# Side-chain swaps in a minibinder against an N-acetylglutamate synthase

The target was a GNAT-family N-acetylglutamate synthase from Actinokineospora.

Target sequence: MQVRRARPGDGKGMAAVHVAAWRAAYVGIMTDDRLAGLSERTFAQRWESLVTSPGEARTFVAETDGRITGIATAGPPRHQVRAGELHMLNVHPDAWGTGTGSALLTRCVDELTLLGYDSAYLWVAEANHRAITFYTHHGWTPDGETMDDHRESPPLREHRYVRDL

Starting binder sequence: DLFDRFMDKLKEALAEGFELAYIKFEVIPNGRLWVTVFLRKNGVRLEVKSGRPLTEDEHKEFIDYLRENVIEYYN

Folding the sequences together gives this model.
Amino acid sequence: MQVRRARPGDGKGMAAVHVAAWRAAYVGIMTDDRLAGLSERTFAQRWESLVTSPGEARTFVAETDGRITGIATAGPPRHQVRAGELHMLNVHPDAWGTGTGSALLTRCVDELTLLGYDSAYLWVAEANHRAITFYTHHGWTPDGETMDDHRESPPLREHRYVRDL
Amino acid sequence: DLFDRFMDKLKEALAEGFELAYIKFEVIPNGRLWVTVFLRKNGVRLEVKSGRPLTEDEHKEFIDYLRENVIEYYN
Repeated sequence: MQVRRARPGDGKGMAAVHVAAWRAAYVGIMTDDRLAGLSERTFAQRWESLVTSPGEARTFVAETDGRITGIATAGPPRHQVRAGELHMLNVHPDAWGTGTGSALLTRCVDELTLLGYDSAYLWVAEANHRAITFYTHHGWTPDGETMDDHRESPPLREHRYVRDL
Repeated sequence: DLFDRFMDKLKEALAEGFELAYIKFEVIPNGRLWVTVFLRKNGVRLEVKSGRPLTEDEHKEFIDYLRENVIEYYN
């Protein structure tokens, strides 16, 4: 298993992980219709566009035997704060418990440190207990900030988690 | 009309290479939502506001557009 920068051509593999991870992780958190309606083709097009013209995003993949098994994006904060942000981290369910998530998280933390941030934050759904356990194990803690994310209906209650770098 | 202008400004910003950074939702007492989309391009920030609360149908149209045109990030 190796972690590397995402590059042009990775879009289809990244989309396969993205869809599989959400369908496994967000059962009971997003609606069944929402999860059934996910499109690998749409996600592949969006990922390919991002990796071709990344802007400020720092996107990584985990790869085993030529197959992408995990994806993560980190970079500048979405809000007006001095911290770096982990935007997403998703691992294919077949690769859960293999250290793939930890390797991706380490790579993102190292990248945010190289970019000059002294701390980092992320948002995670309150109901996503697997993700919260994972981040807590790696030293992330809630800072008390919450939001209702109306990109979903019903909205997801999200909590902000922070870490020193 | 205000919703159409909101969507047109959002589409124009994305076509100019701005990336969606953040969406602020503000719930009013009747359950409708004010929406502000924050976008960025190489450190330049842009705000696109709904200008009024969205109806349920407008909210759905906005979300459907995002799902087809922008990567959705969840941890």

All structures and binding outcomes described here were computed, and none was measured.

## Round 1: p.Ile23Gln and p.Ile71Gln

Together, p.Ile23Gln and p.Ile71Gln left predicted binding about level, and the starting design remained the baseline. In the binder's first strand, Gln23 lay against target Arg151 as isoleucine had. In its C-terminal loop, Gln71 kept target Trp47 but lost Arg46 and Leu50. Binder Arg40 also lost its salt bridge to target Glu56, with no evident net cost.

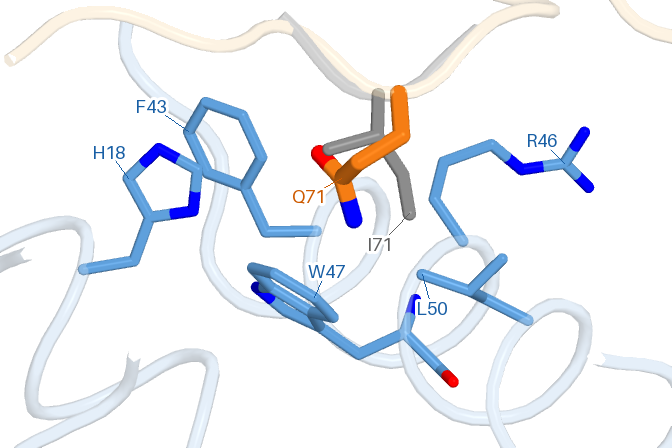
The p.Ile71Gln swap beside target Arg46, Trp47 and Leu50, with the old side chain gray, the new one orange and target residues blue. The close-ups each come from a single predicted structure, whose polar contacts are dashed; only those that persist from model to model count as bonds in the text.

## Round 2: p.Tyr74Phe

The swap p.Tyr74Phe caused a large predicted loss and was dropped. Binder Tyr74, in the terminal loop, had nestled among target Trp22, Tyr26, Met30, Arg151, Glu152 and Leu156, hydrogen bonding to Glu152. The variant could not be placed reliably on the target. Since phenylalanine lacks only the hydroxyl, that polar group probably helped seat the ring.

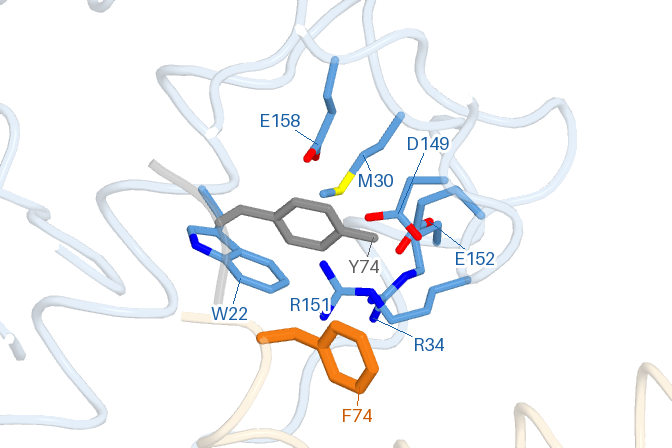
The p.Tyr74Phe variant overlaid on the earlier pose, near target Trp22, Met30 and Glu152.

## Round 3: p.Phe25Asn and p.Ile63Val

A predicted gain followed p.Phe25Asn with p.Ile63Val, and both entered the baseline. On the binder's first strand, Asn25 kept phenylalanine's contact with target His150 but not Arg151, while Val63 in the second helix still met Arg151. Binder Arg45 gained hydrogen bonds to the target backbone at Arg78 and His79, although other hydrogen bonds disappeared. The binder may have settled differently, and neither swap could be credited alone.

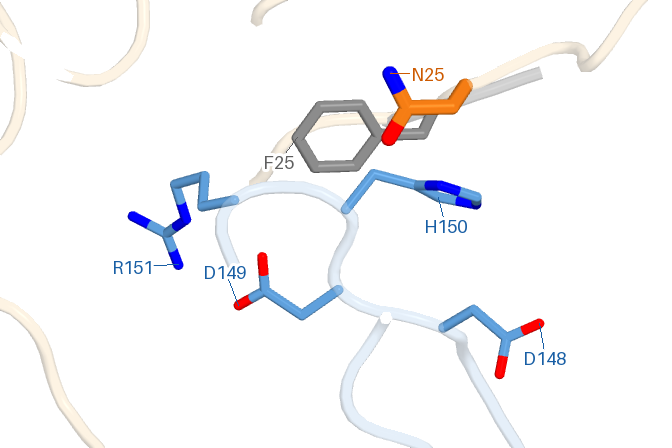
The p.Phe25Asn swap beside target His150 and Arg151.

## Round 4: p.Asn25Trp

Predicted binding was essentially unchanged by p.Asn25Trp, so the baseline kept Asn25. The larger ring reached target Arg151 as well as His150, and binder His59 regained a hydrogen bond to the His150 backbone. Binder Arg45 lost its bond to target His79, which may have offset these additions.

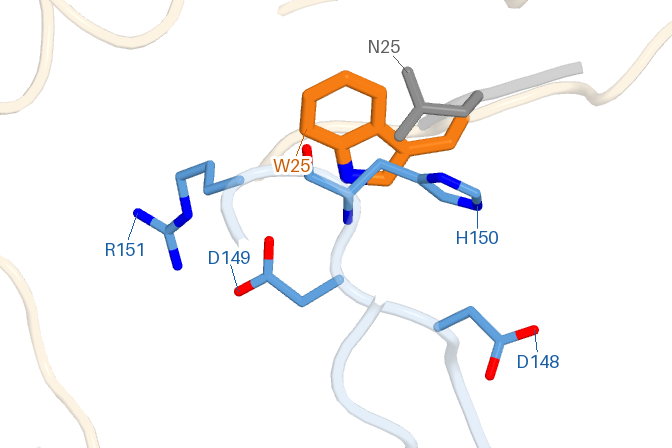
The p.Asn25Trp swap next to target His150 and Arg151.

## Round 5: p.Leu20Pro and p.Tyr74Phe

Pairing p.Leu20Pro with p.Tyr74Phe gave a large predicted loss, and the baseline stood. No dependable complex was modelled. Binder Leu20 had only grazed target Arg78 and Arg151, whereas binder Tyr74 had hydrogen bonded to target Asp149 and Glu152. Proline might have disturbed the first strand, but removing the hydroxyl had already been costly alone.

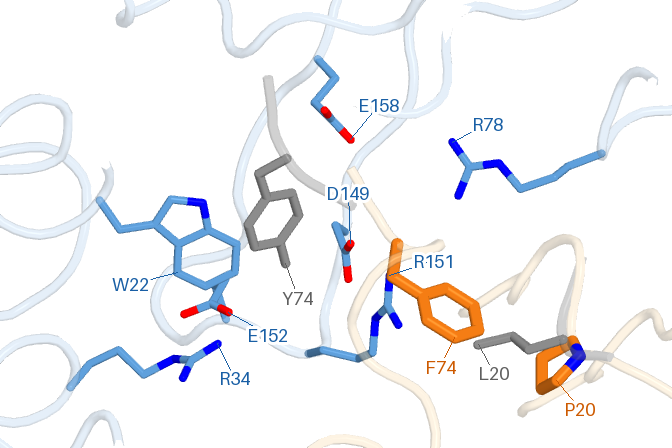
The p.Leu20Pro and p.Tyr74Phe swaps overlaid on the earlier pose, with target Arg78, Asp149 and Glu152.

## Round 6: p.Asn42His, p.Arg67Trp and p.Asn69Trp

The set p.Asn42His, p.Arg67Trp and p.Asn69Trp was discarded after a large predicted loss. The binder's position became uncertain. Its Arg67, in the second helix, had formed a salt bridge with target Glu152 and a hydrogen bond to the Arg151 backbone. Binder Asn42 and Asn69 had merely brushed target Glu56 and Arg46, respectively, making the arginine's removal a plausible but unisolated cause.

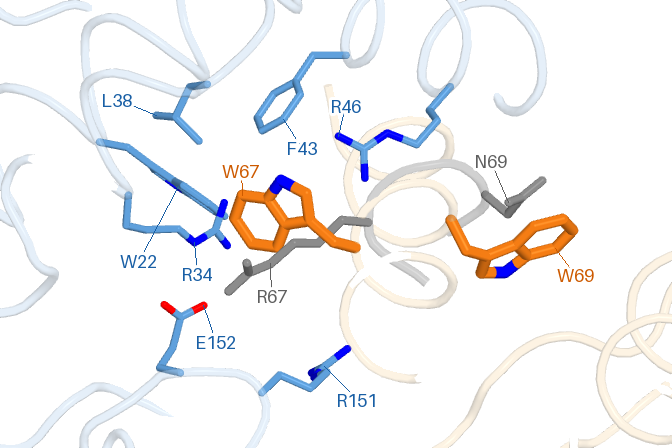
The p.Arg67Trp and p.Asn69Trp swaps superimposed on the earlier pose, near target Arg34, Arg46 and Glu152.

## Round 7: p.Ile23Val and p.Tyr73Met

Combining p.Ile23Val and p.Tyr73Met produced a large predicted loss, and neither was kept. The shorter binder Val23 no longer held target Arg151. In the terminal loop, Met73 retained tyrosine's contacts with target Thr73, His87 and Met88 and exchanged Arg78 for Trp47. Binder Ile71 and Tyr74 lost target Leu50 and Tyr26, respectively, while finding other partners, suggesting that the loop had shifted.

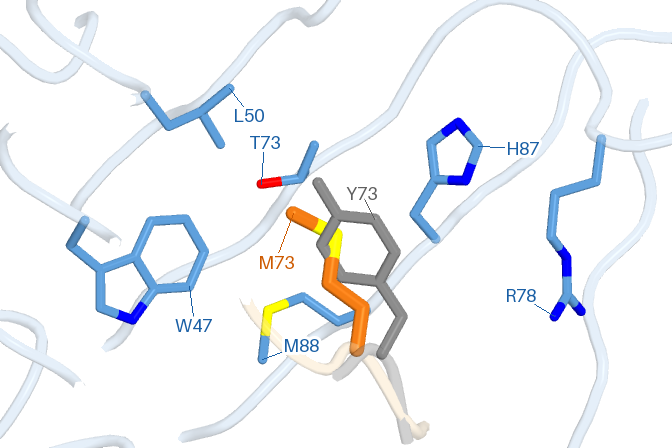
The p.Tyr73Met swap among target Trp47, Thr73, Arg78, His87 and Met88.

## Round 8: p.Arg40Val, p.Val63Glu and p.Tyr74Glu

With p.Arg40Val, p.Val63Glu and p.Tyr74Glu came a large predicted loss, leaving the baseline intact. No trustworthy arrangement emerged. The swaps removed the second-strand arginine that paired with target Glu56 and altered the helix residue resting on target Arg151. Binder Glu74 would also have faced target Asp149 and Glu152, so charge repulsion may have contributed.

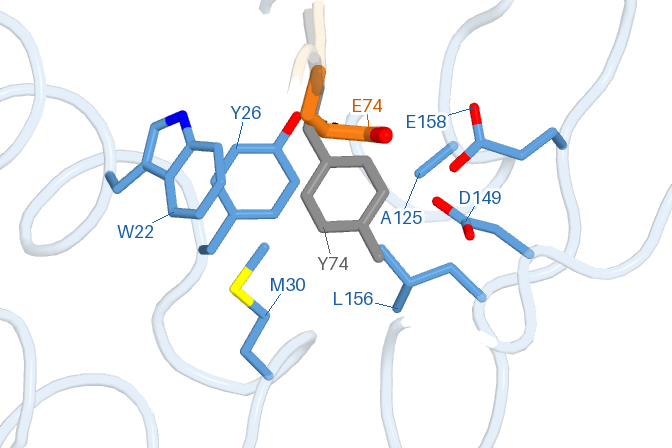
The p.Tyr74Glu swap with target Trp22, Tyr26, Asp149 and Glu158.

## Round 9: p.Arg45Thr, p.Val70Gln and p.Tyr73Gln

The swaps p.Arg45Thr, p.Val70Gln and p.Tyr73Gln led to a predicted loss and were set aside. On the binder's third strand, Thr45 lacked arginine's hydrogen bonds to the target backbone at Arg78 and His79. Binder position 70 lost its backbone bond to target Arg46, and binder Gln73 kept target His87 and Met88 but not Thr73 or Arg78. Shorter reach at 45 or the missing ring at 73 could have mattered.

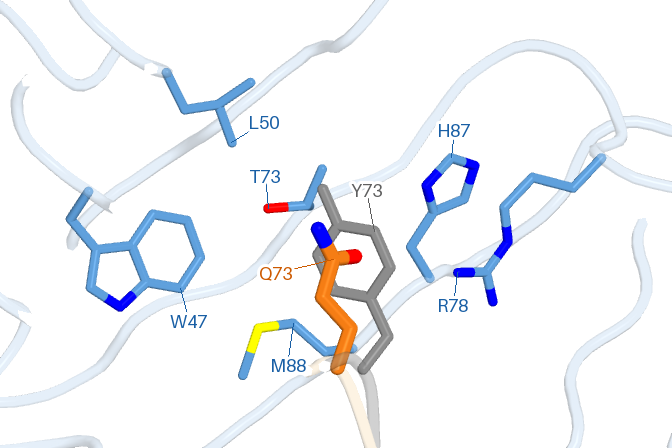
The p.Tyr73Gln swap beside target Thr73, Arg78, His87 and Met88.

## Round 10: p.Ala21Phe and p.Asn75Val

A large predicted loss ruled out p.Ala21Phe with p.Asn75Val. The binder's terminal Asn75 had hydrogen bonded to target Tyr135 and the backbone of Leu89 and Trp123. Valine still lay against Trp123 and Tyr135, but its side chain could not supply those bonds. First-strand Phe21 touched target Arg78 as alanine had, while binder Arg45 lost its hold on target Arg78, His79 and Gln80. Either swap could have been responsible.

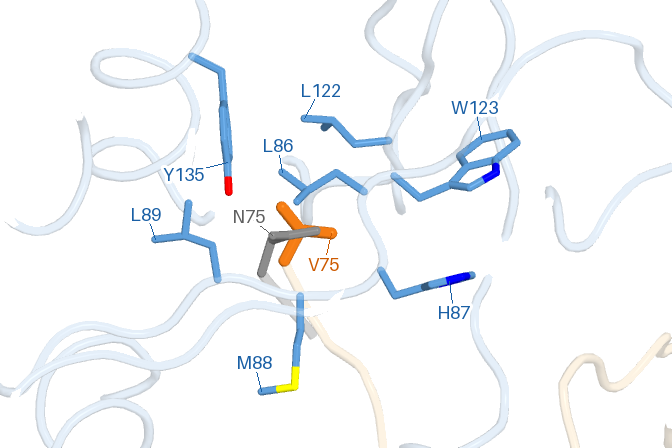
The p.Asn75Val swap among target Leu86, Leu89, Trp123 and Tyr135.

## Round 11: p.Ala21Glu, p.Arg67Asp and p.Asn75Val

Introducing p.Ala21Glu, p.Arg67Asp and p.Asn75Val brought a large predicted loss, and the baseline was retained. The model offered no reliable placement, leaving the effect of binder Glu21 near target Arg78 unknown. Binder Asp67 reversed the charge that had complemented target Glu152, and the binder's last residue again lost its amide. Both changes plausibly contributed.

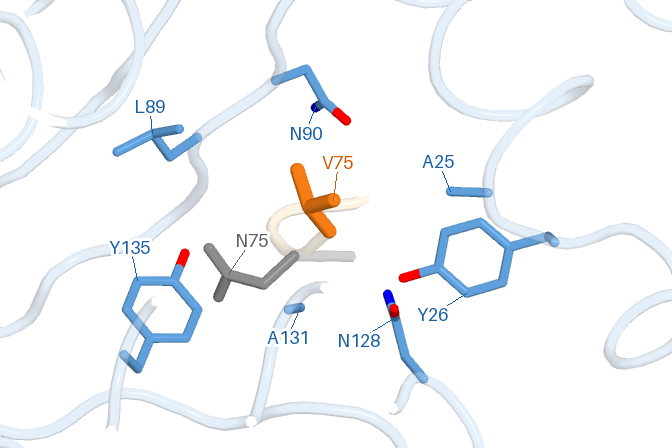
The p.Asn75Val swap near target Tyr26, Leu89, Asn128 and Tyr135.

## Round 12: p.Ala21Gly, p.Leu33Lys and p.Glu72Leu

The variant carrying p.Ala21Gly, p.Leu33Lys and p.Glu72Leu showed a predicted loss and was not adopted. Binder Gly21 scarcely reached target Arg78, and second-strand Lys33 lost leucine's contact with target His150. In the terminal loop, Leu72 met target Arg151, giving up glutamate's contact with Trp22 and salt bridge with Arg34. New contacts from the first strand apparently did not compensate.

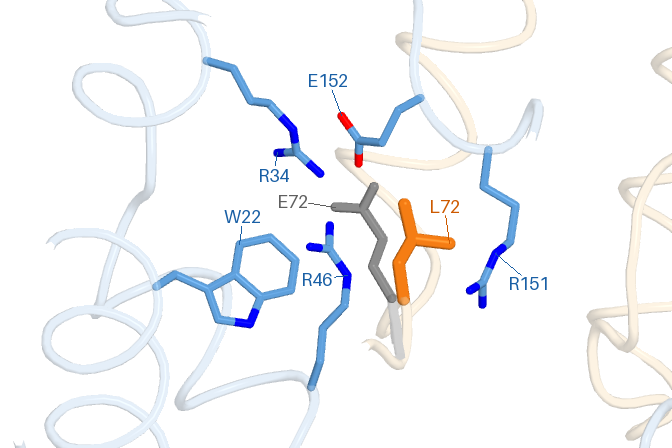
The p.Glu72Leu swap with target Trp22, Arg34 and Arg151.

## Round 13: p.Leu20Ser and p.Arg67Ser

For p.Leu20Ser with p.Arg67Ser, the result was a large predicted loss, so the baseline held. The variant had no convincing docked position. Binder Leu20 had been marginal to the interface, so suspicion fell on losing the links from binder Arg67 to target Arg151 and Glu152. An effect of Ser20 on the binder's fold remained possible.

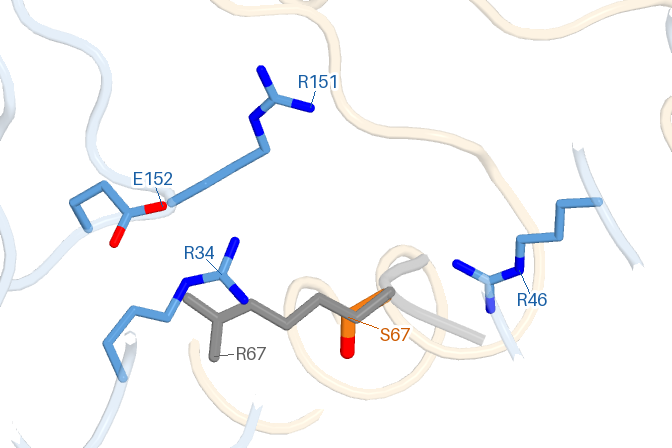
The p.Arg67Ser swap near target Arg34, Arg151 and Glu152.

## Round 14: p.Ile23Phe, p.Asn25Ile and p.His59Phe

Jointly, p.Ile23Phe, p.Asn25Ile and p.His59Phe yielded a predicted loss and went no further. Binder Phe23 touched target His150 in addition to Arg151. Binder Ile25 kept its contact with that histidine, and Phe59 in the second helix only skimmed it, as before. Binder Leu33 lost target His150 and binder Tyr74 lost its bond to target Asp149, but other contacts formed, leaving no clear explanation.

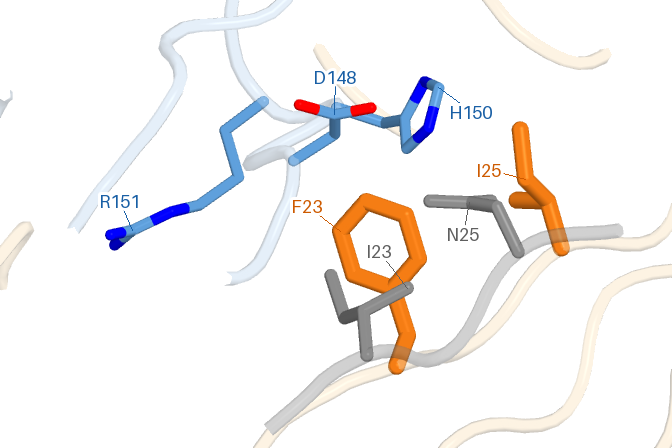
The p.Ile23Phe and p.Asn25Ile swaps beside target Asp148, His150 and Arg151.

## Round 15: p.Tyr74Arg

On its own, p.Tyr74Arg delivered a predicted gain and joined the baseline. Binder Arg74 still lay against target Trp22, Tyr26 and Leu156, though not Met30, and replaced tyrosine's hydrogen bonds to Asp149 and Glu152 with salt bridges. Pairing with these acids probably outweighed the nearby positive charges of target Arg34 and Arg151. Binder Asn75 also gained bonds to the target backbone at Leu86 and His87.

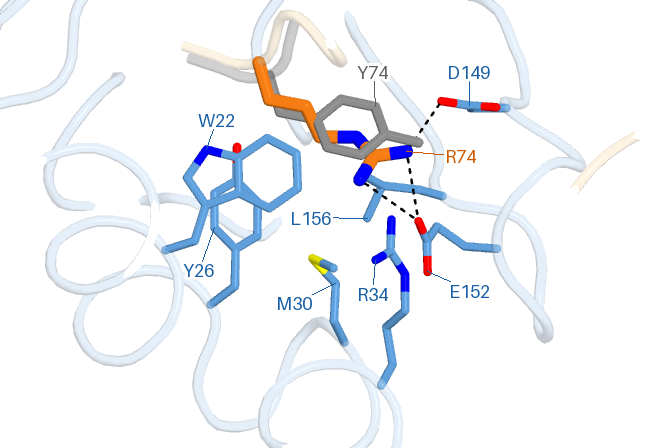
The p.Tyr74Arg swap among target Trp22, Tyr26, Asp149 and Glu152.

## Round 16: p.Asn25Trp, p.Val27Pro and p.Val70Thr

The combination of p.Asn25Trp, p.Val27Pro and p.Val70Thr gave a predicted gain and became the baseline. Binder Trp25 spanned target His150 and Arg151, where asparagine had met only His150. Binder Pro27 lost valine's faint contact with that histidine, and Thr70 stayed at the fringe of target Arg46. Binder His59 bonded to the target His150 backbone, and binder Arg74 added a salt bridge to target Glu158. Tryptophan alone had been neutral earlier, so the gain may have depended on the accompanying swaps or on Arg74.

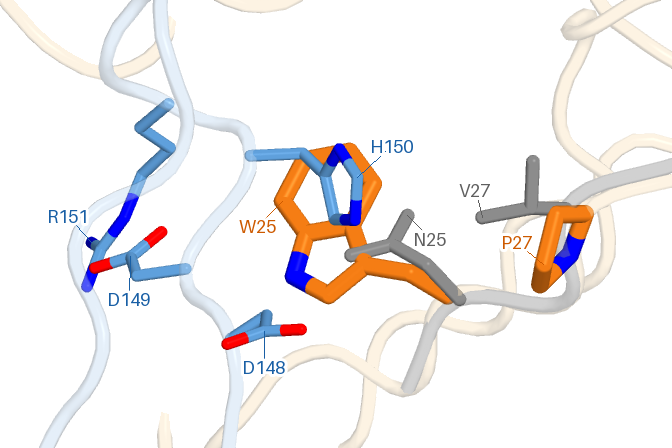
The p.Asn25Trp and p.Val27Pro swaps near target His150 and Arg151.

## Round 17: p.Tyr22Gln and p.Trp25Asn

A predicted loss resulted from p.Tyr22Gln with p.Trp25Asn, and neither was carried forward. On the binder's first strand, Gln22 kept target His79 but lost Arg78, while Asn25 kept target His150 but lost Arg151. Each swap removed an aromatic face from a target arginine, a possible cost that could not be divided between them.

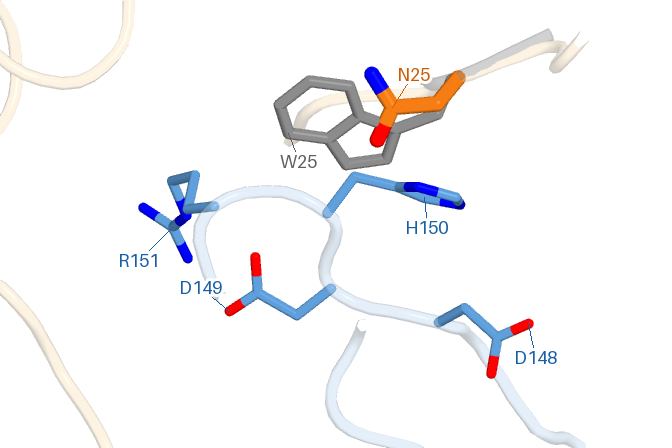
The p.Trp25Asn swap beside target His150 and Arg151.

## Round 18: p.Ile23Val, p.Thr70Ser and p.Arg74Pro

Applying p.Ile23Val, p.Thr70Ser and p.Arg74Pro caused a predicted loss, so the baseline stayed. Binder Val23 lost target Arg151, and position 70 remained peripheral. Binder Pro74 forfeited the salt bridges to target Asp149, Glu152 and Glu158, instead touching Trp123 and bonding through its backbone to Arg78. The loop appeared to rearrange, which may have cushioned the loss.

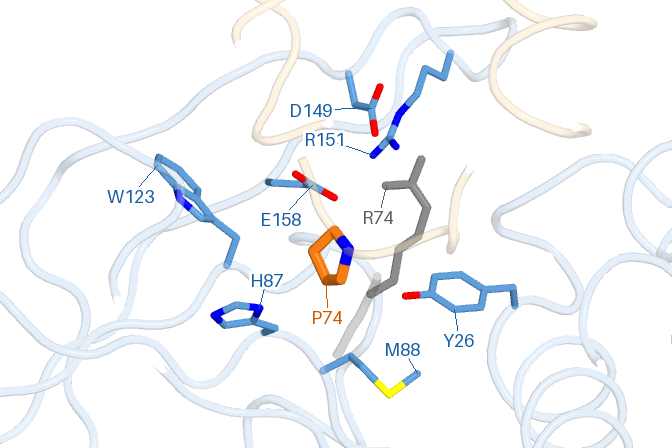
The p.Arg74Pro swap with target Trp123, Asp149 and Glu158.

## The resulting design

The best design came from round 16 and represented a large predicted gain over the start. Relative to that sequence, it carried p.Phe25Trp, p.Val27Pro, p.Ile63Val, p.Val70Thr and p.Tyr74Arg, and its interface was modelled with confidence.

Final binder sequence: DLFDRFMDKLKEALAEGFELAYIKWEPIPNGRLWVTVFLRKNGVRLEVKSGRPLTEDEHKEFVDYLRENTIEYRN

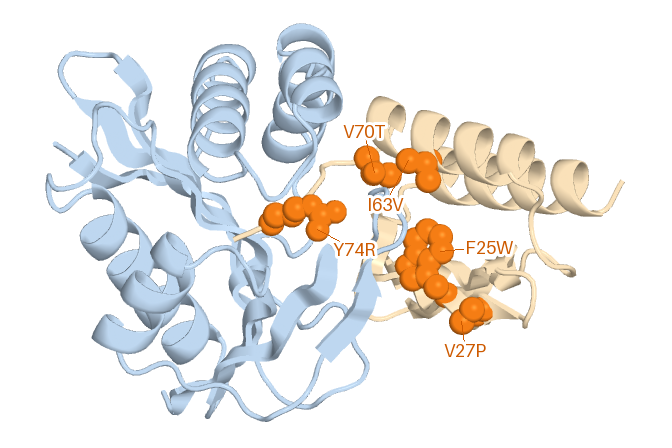
The whole final complex, with the target pale blue, the binder pale orange and side chains that differ from the start as orange spheres.

## What the predictions favored

The binder's terminal loop carried much of the modelled interface. The clearest preference was at position 74, for a long side chain with a hydrogen-bonding tip, ideally positive, facing target Asp149, Glu152 and Glu158. In single swaps, arginine outranked tyrosine, and tyrosine far outranked phenylalanine. Combined swaps gave less direct support to binder Asn75 for bonding to the target backbone and Tyr135, an aromatic residue at 73 against target His87 and Met88, and binder Glu72 opposite target Arg34.

Outside the loop, the favored designs kept binder Arg67 beside target Glu152, binder Arg40 beside target Glu56, and binder Tyr22 and Arg45 along target Arg78 and His79. Binder Ile23, Trp25, Leu33 and Val63 covered target His150 and Arg151. Position 25 accepted quite different side chains depending on context, and glutamines at 23 and 71 were tolerated together.

The predictions argued against phenylalanine at binder position 74. With the caution due to combined swaps, they also disfavored glutamate or proline there, valine at 23 or 75, and replacing binder Arg67 or Tyr73. Overall, they favored preserving close packing while matching the target's charges and exposed backbone with polar partners.